# Nanobody design review: DUF2007 domain-containing protein

The target is a DUF2007 domain-containing protein from the Chryseobacterium group.

Target sequence: MELITLRIFNTEIEAEMLKIFLETNGVEAFVFGNILANTYNLFNTTSGGVQLKVSENDFEKANELMTEFYNKDNQ

Starting nanobody, numbered sequentially along the chain: QLQLVESGGGLVQAGGSMRLSCAASGSGSNVMDGWHRQAPGKQRELVAAIIRDRTAYDDSVKGRFTISRDNTKNTVYLQMNSLKVEDTAVYYCARLVREGGIQYYWGQGTQVTVSS

This is the structural model for those sequences.
């Protein structure tokens, strides 16, 4: 099983919000970068944004759910 | 159509507390509630979110702010404790509802001003 990036966020809370939404809809998701963001503040290191990852097998379902989550119009 | 109305904002001294309310009117299955804020010259930022029984907070407010929901009043709250001058902003509530698809609604905003 391989984890792939579903979306990159500027903040940890945005990633956590989508993670919770995915999990309540049966898709397990994983946040990377929240530890690095805390470490960056402490150690002043550079990192990319906060990555939300899902399994390769769940990507299509996760992407559909993510699109629905952020879509202002009825699908 | 869902409408969101924020209330409870105003002027407060640093170290003080304030509770914001977001009353919703309309139909649809509630998916998510959130509070955002926008300080002068800054981008709007998500501060707190609640999905069912799970919550998430921005690091800048963890331990000081608490989001909660009262389903009987269709109202979402933001309890803000130990307020700091940097918490000064316009606070907006947002709600996602399921009405055939997911619809995203915003309130008009309420000003919170924290004085030293």
């Amino acid at each position: 099983m391989e984890l792939i990036t579903l979306r990159i966020f500027n903040t940890e809370i945005e990633a956590e919000m989508l993670k919770i939404f995915l999990e309540t809809n049966g898709v397990e998701a994983f946040v990377f970068g929240n530890i690095l963001a805390n470490t960056y503040n402490l150690f002043n290191t550079t990192s990319g944004g906060v990555q939300l990852k899902v399994s390769e097998n769940d990507f299509e379902k996760a992407n559909e759910l993510m699109t629905e989550f952020y879509n202002k119009d009825n699908q | 159509q869902l409408q969101l109305v924020e209330s409870g904002g105003g002027l407060v001294q640093a170290g003080g507390s304030m509770r914001l309310s977001c009353a919703a009117s309309g139909s649809g299955s509630n998916v998510m509630d959130g509070w955002h804020r926008q300080a002068p010259g800054k981008q709007r930022e998500l501060v707190a979110a609640i999905i069912r029984d799970r919550t998430a907070y921005d690091d800048s407010v963890k331990g000081r702010f608490t989001i909660s929901r009262d389903n009987t009043k269709n109202t979402v709250y933001l309890q803000m404790n130990s307020l700091k001058v940097e918490d000064t902003a316009v606070y907006y509530c947002a709600r996602l509802v399921r009405e055939g698809g997911i619809q995203y609604y915003w309130g008009q905003g309420t000003q919170v001003t924290v004085s030293s």

All structures and binding outcomes here are computed predictions, with no affinity measurements behind them.

## 1. G101R and I102L

G101R and I102L, both in CDR3, are predicted to improve binding greatly. The starting nanobody cannot be placed reliably on the target, whereas the mutant rests Leu102 against target Phe21 and Glu68, with Arg101 grazing target Asn71. Leucine makes the fuller contact, but neither change is tested alone. This mutant becomes the template, the running best on which further changes are made.

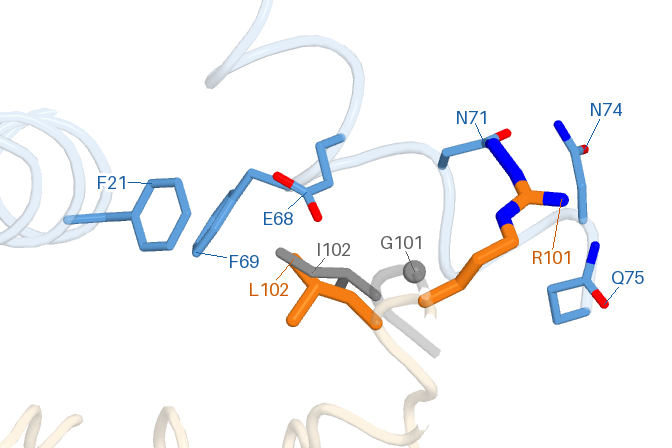
G101R and I102L near target Phe21, Glu68 and Asn71, with old side chains in gray, new ones in orange and target residues in blue. Throughout, dashed lines are the polar contacts of just the one model drawn; a bond that most other predictions lack is treated as absent in the text.

## 2. Y57W, D58I and R101L

With Y57W and D58I in CDR2 and R101L in CDR3, the mutant comes out far behind in the prediction. In the template, Tyr57 brushes target Ile13 and Glu16, Asp58 brushes target Ile13, and Arg101 just reaches target Asn71. Such light contacts do not explain why the mutant has no dependable pose. The template stays.

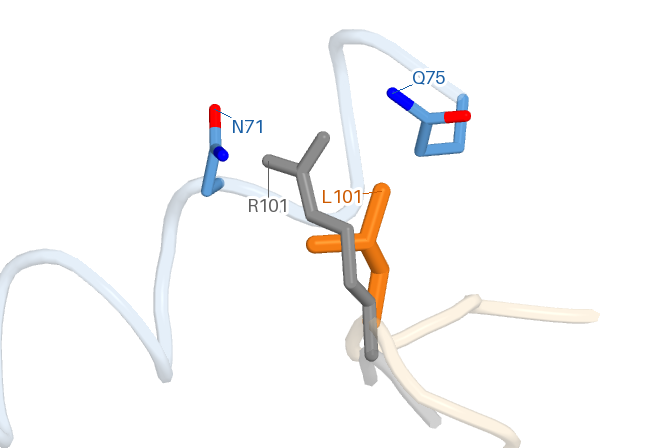
R101L, overlaid on the template's pose, beside target Asn71 and Gln75.

## 3. D58G and L102K

The predicted effect of D58G with L102K is strongly negative, and both are dropped. Leu102's packing against target Phe21 and Glu68 gives way to an uncertain binding mode. A charged lysine may be poorly suited beside the aromatic ring, although glycine at binder position 58 could also loosen CDR2.

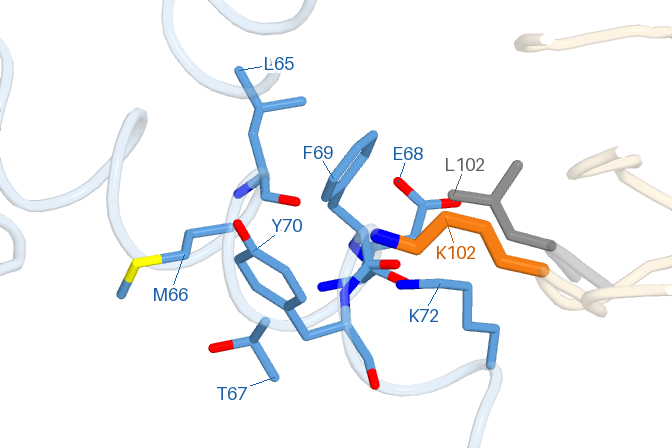
L102K, overlaid on the template's pose, near target Glu68, Phe69 and Lys72.

## 4. Q103R and Y104W

The CDR3 changes Q103R and Y104W leave predicted binding about the same. Gln103 and Tyr104 only skim target Lys72. In their place, Arg103 lies against target Asn74, and Trp104 both packs against target Phe69 and hydrogen-bonds to its backbone. The closer contacts bring no clear advantage, so the template is retained.

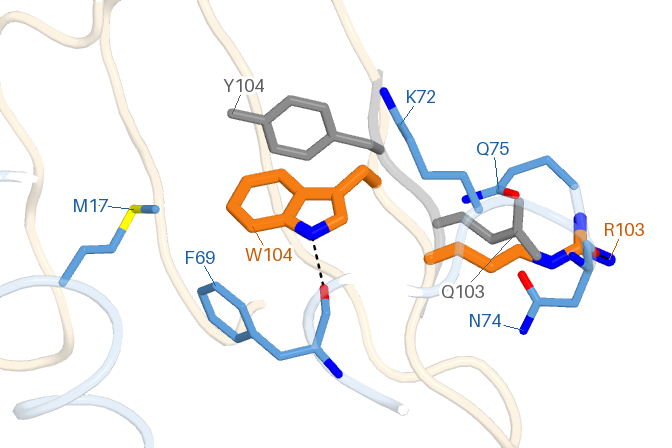
Q103R and Y104W with target Phe69, Lys72 and Asn74.

## 5. A56L, Q103R and Y104W

Combining A56L with Q103R and Y104W puts the mutant ahead in the prediction, and all three enter the template. In CDR2, Ala56 hardly reaches target Ile13, Glu16 and Ile20, while Leu56 packs against all of these and target Met17. Trp104 again engages target Phe69, and Arg103 grazes target Asn74. Only A56L separates this mutant from mutant 4, so leucine earns the credit in this background, probably by covering the helix's largely hydrophobic face.

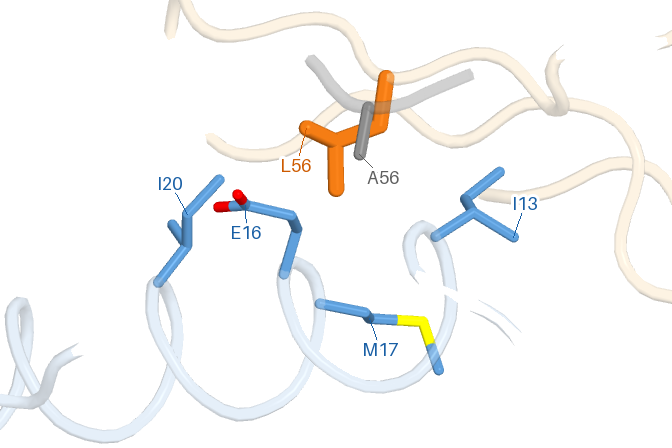
A56L against target Ile13, Glu16, Met17 and Ile20.

## 6. A49S, L56P and W104Y

A49S, L56P and W104Y together are predicted to impair binding severely, and none is kept. In CDR2, Ser49 loses alanine's faint contact with target Met17, and Pro56 retains target Glu16 and Ile20 but gives up Ile13 and Met17. Tyr104 lacks tryptophan's hold on target Phe69 and merely brushes Met17. Reduced packing by both loops is a plausible cause.

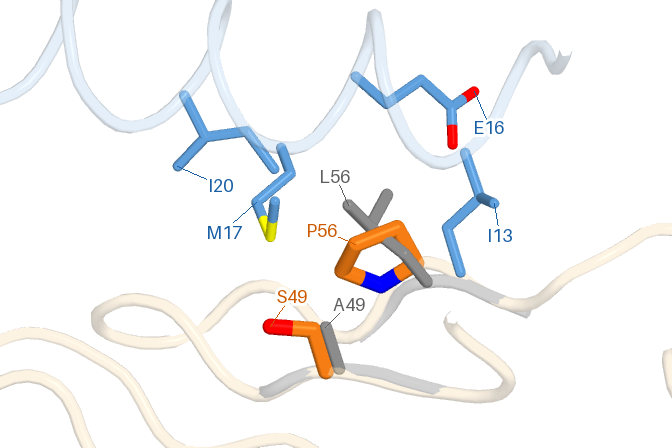
L56P and A49S beside target Ile13, Glu16, Met17 and Ile20.

## 7. R52Y and R54L

Replacing two CDR2 arginines through R52Y and R54L has a roughly neutral predicted effect. Tyr52 keeps the contact with target Thr24 and adds Phe21, while Leu54 sits against target Ile20 as arginine does. Elsewhere, binder Ile51 gains target Phe21 and binder Met32 loses target Phe69. These shifts may offset one another, and the template stands.

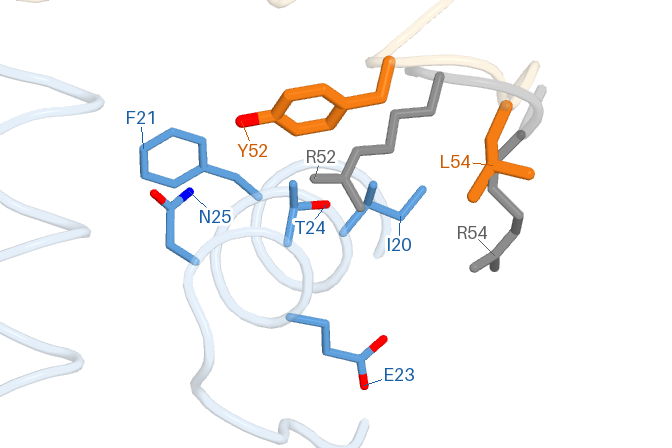
R52Y and R54L near target Ile20, Phe21 and Thr24.

## 8. L102R and Y105L

The mutant carrying L102R and Y105L comes out behind in the prediction and is set aside. Arg102 still packs against target Phe21 and Glu68, adding a hydrogen bond to Asn25 and a salt bridge to Glu68, and binder Leu96 gains target Phe21. However, the backbone hydrogen bond to target Asn74 disappears, as does binder Arg98's bridge to Glu68, so the new charge pair may merely replace an existing one. Neither residue at binder position 105 makes a lasting contact.

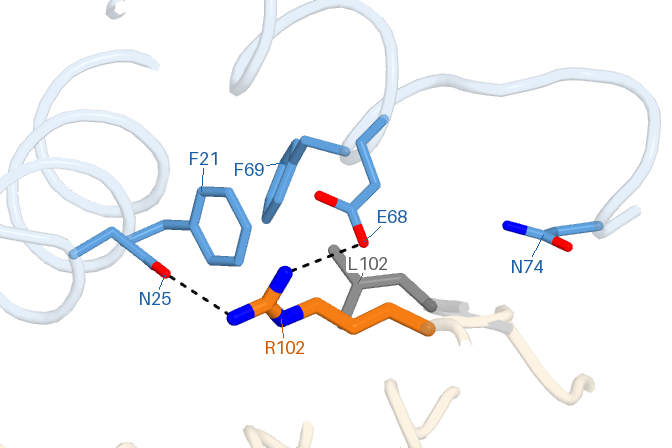
L102R among target Phe21, Asn25, Glu68 and Asn74.

## 9. R52A and L96V

For R52A in CDR2 with L96V in CDR3, the predicted effect is positive, and both join the template. Each shorter side chain loosens its own contact, Ala52 with target Thr24 and Val96 with target Phe69. Meanwhile, binder Ile51 gains target Phe21 and binder Leu102 gains target Phe69, which binder Met32 loses. Trimming may let neighbouring residues settle closer, though the share of each change is unknown.

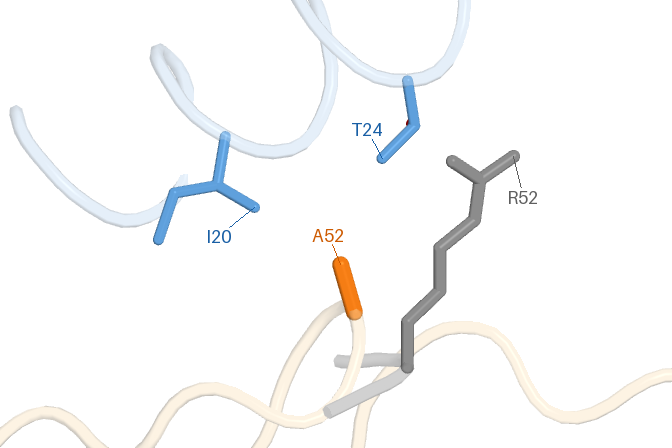
R52A beside target Ile20 and Thr24.

## 10. D58I and W104M

D58I and W104M are predicted to impair binding sharply, leaving the template as it is. There, Asp58 lies against target Ile13, while Trp104 contacts target Phe69 and Gln75. No reliable complex emerges for the mutant. Methionine cannot donate tryptophan's hydrogen bond to the target backbone, but D58I may also contribute.

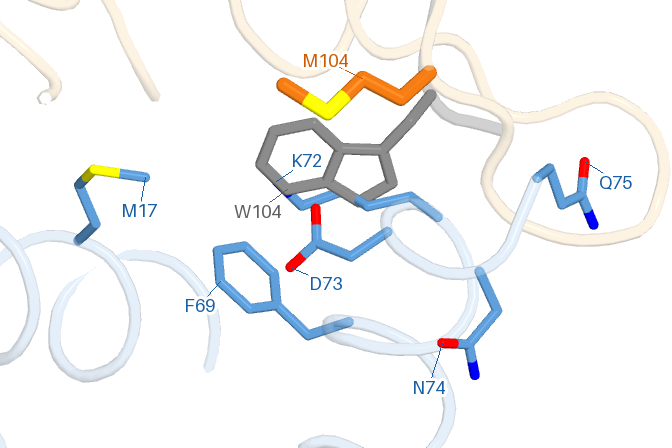
W104M near target Phe69, Lys72 and Gln75.

## 11. L102Y and R103N

With L102Y and R103N, the mutant comes out about level in the prediction and is not adopted. Tyr102 preserves leucine's packing against target Phe21, Glu68 and Phe69 but not its backbone hydrogen bond to target Asn74, which Asn103 only grazes. Binder Val96 gains packing against target Phe69, and binder Arg98 loses its salt bridge. An aromatic ring seems able to cover this patch too.

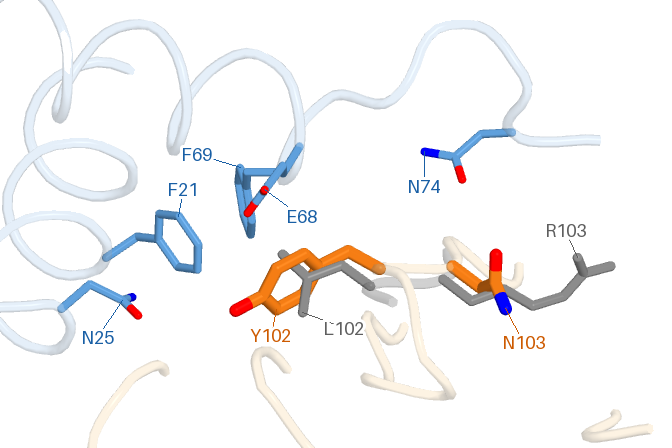
L102Y and R103N with target Phe21, Glu68, Phe69 and Asn74.

## 12. R98S and L102D

R98S plus L102D has a large negative predicted effect, so neither is carried forward. The changes remove Arg98's salt bridge to target Glu68 and the leucine that covers target Phe21 and Phe69, and the mutant's placement becomes uncertain. Aspartate probably suits neither the nonpolar rings nor the nearby glutamate, but its cost cannot be separated from that of R98S.

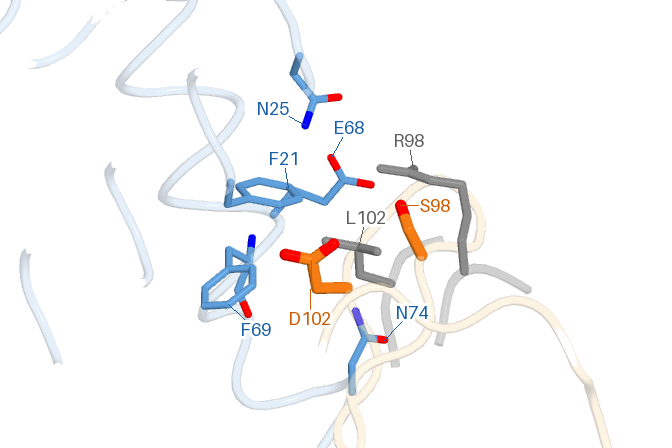
R98S and L102D, overlaid on the template's pose, near target Phe21, Glu68 and Phe69.

## 13. R101A and R103T

Predicted binding is essentially unchanged by R101A and R103T, and the template remains. Ala101 gives up arginine's glancing contacts with target Glu68, Asn71 and Asn74. Thr103 trades packing against target Asn74 for a light touch on Asn71. Both binder arginines therefore appear peripheral.

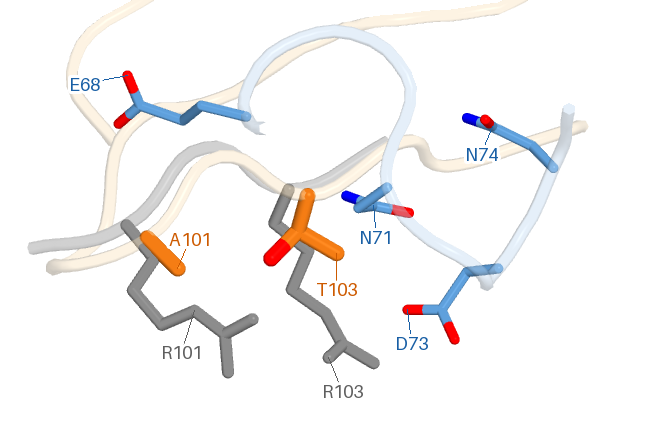
R101A and R103T near target Glu68, Asn71 and Asn74.

## 14. R54S and L56F

R54S and L56F leave the mutant far behind in the prediction, and it is discarded. In the template, Arg54 lies against target Ile20 and forms a salt bridge with Glu23, while Leu56 covers the same helix. The mutant finds no convincing pose. The lost charge pair, a ring too bulky for leucine's place, or both could be responsible.

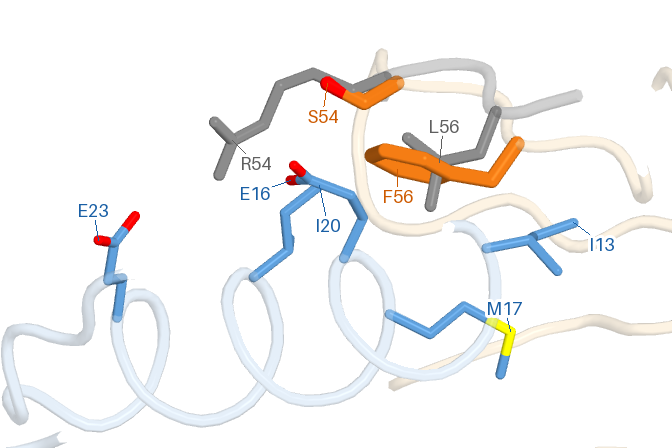
R54S and L56F, overlaid on the template's pose, along target Ile13, Met17, Ile20 and Glu23.

## 15. V31I and D53G

V31I in CDR1 and D53G in CDR2 make little difference to predicted binding. Ile31 meets target Phe21 just as valine does, suggesting that either branched side chain serves. Binder position 53 has no persistent target contact as aspartate or glycine. The template is unchanged.

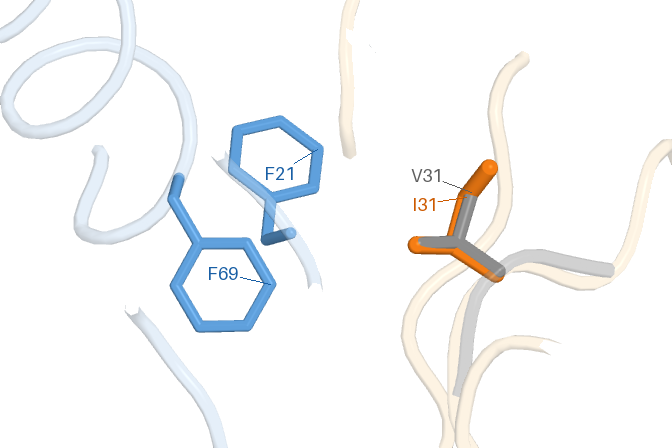
V31I beside target Phe21 and Phe69.

## 16. M32Y and I51F

The predicted effect of M32Y in CDR1 with I51F in CDR2 is strongly negative, and the template holds. Tyr32 keeps methionine's contact with target Met17, while Phe51 extends beyond target Ile20 and Phe21 to Met17 and Phe69. Binder framework residue Leu46 loses target Glu14. The larger rings might shift the nanobody, but the contacts alone do not explain so large a drop.

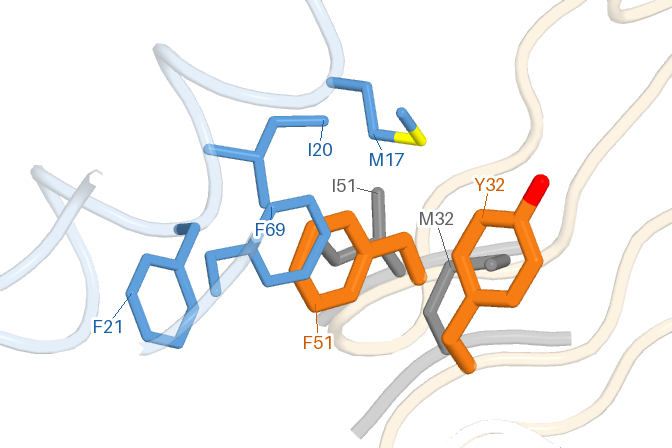
M32Y and I51F with target Met17, Ile20, Phe21 and Phe69.

## 17. L56R and W104S

L56R and W104S are predicted to impair binding greatly and are not kept. Arg56 gains a salt bridge to target Glu16 but loses Met17. Ser104 abandons target Phe69 and Gln75, only skimming Lys72 and Asp73. Binder Val96 and Leu102 pick up target Lys72, while binder Leu46 loses target Glu14. The new contacts apparently cannot repay the lost packing and hydrogen bond.

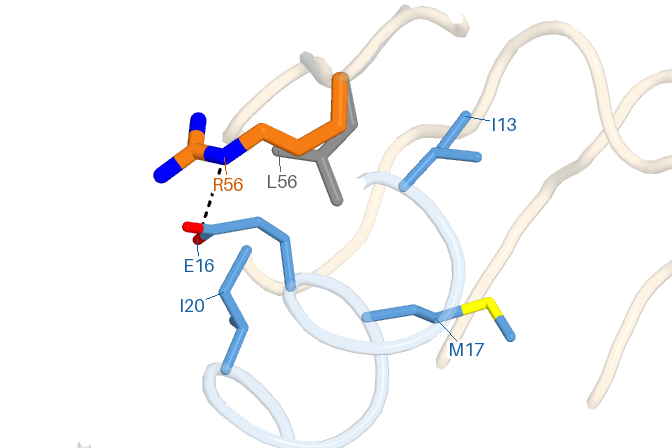
L56R against target Ile13, Glu16, Met17 and Ile20.

## What the predictions favor

The best design is mutant 9, far ahead of the start in predicted binding and with a confidently modelled interface. It carries R52A, A56L, L96V, G101R, I102L, Q103R and Y104W.

Final sequence: QLQLVESGGGLVQAGGSMRLSCAASGSGSNVMDGWHRQAPGKQRELVAAIIADRTLYDDSVKGRFTISRDNTKNTVYLQMNSLKVEDTAVYYCARVVREGRLRWYWGQGTQVTVSS

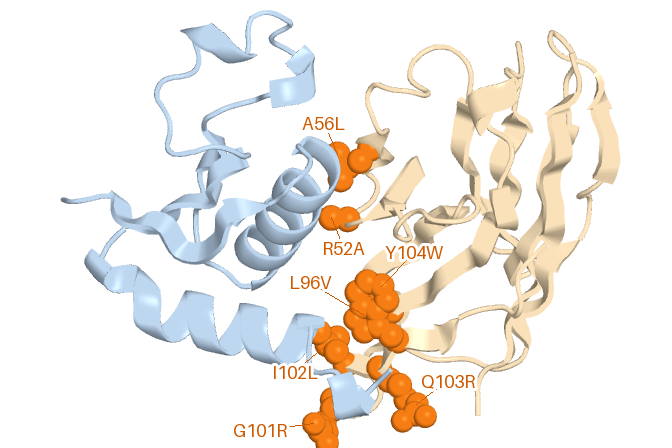
The final complex, with the target in pale blue, the binder in pale orange and side chains that differ from the start as orange spheres.

The predictions favor medium-sized hydrophobic side chains along the target helix bearing Ile13, Met17, Ile20 and Phe21. Binder Leu56 has the clearest support, with Val31, Met32, Leu46 and Ile51 completing the cover. Target Phe21 and Phe69 suit leucine or tyrosine at binder position 102. Binder Trp104 adds packing and a hydrogen bond at target Phe69, although its introduction with Q103R is neutral.

Around this core, the favored binder pairs Arg54 with target Glu23 and Arg98 with target Glu68, though neutral mutants suggest neither bridge is indispensable. The smaller Ala52 and Val96 are favored together, and binder positions 31, 53, 101 and 103 show some tolerance.

The binder changes to avoid are a charge at 102; proline, phenylalanine or arginine at 56; paired aromatics at 32 and 51; and replacement of Asp58 or Trp104. Each warning rests on mutants with several changes, so the predicted cost of any single one remains uncertain.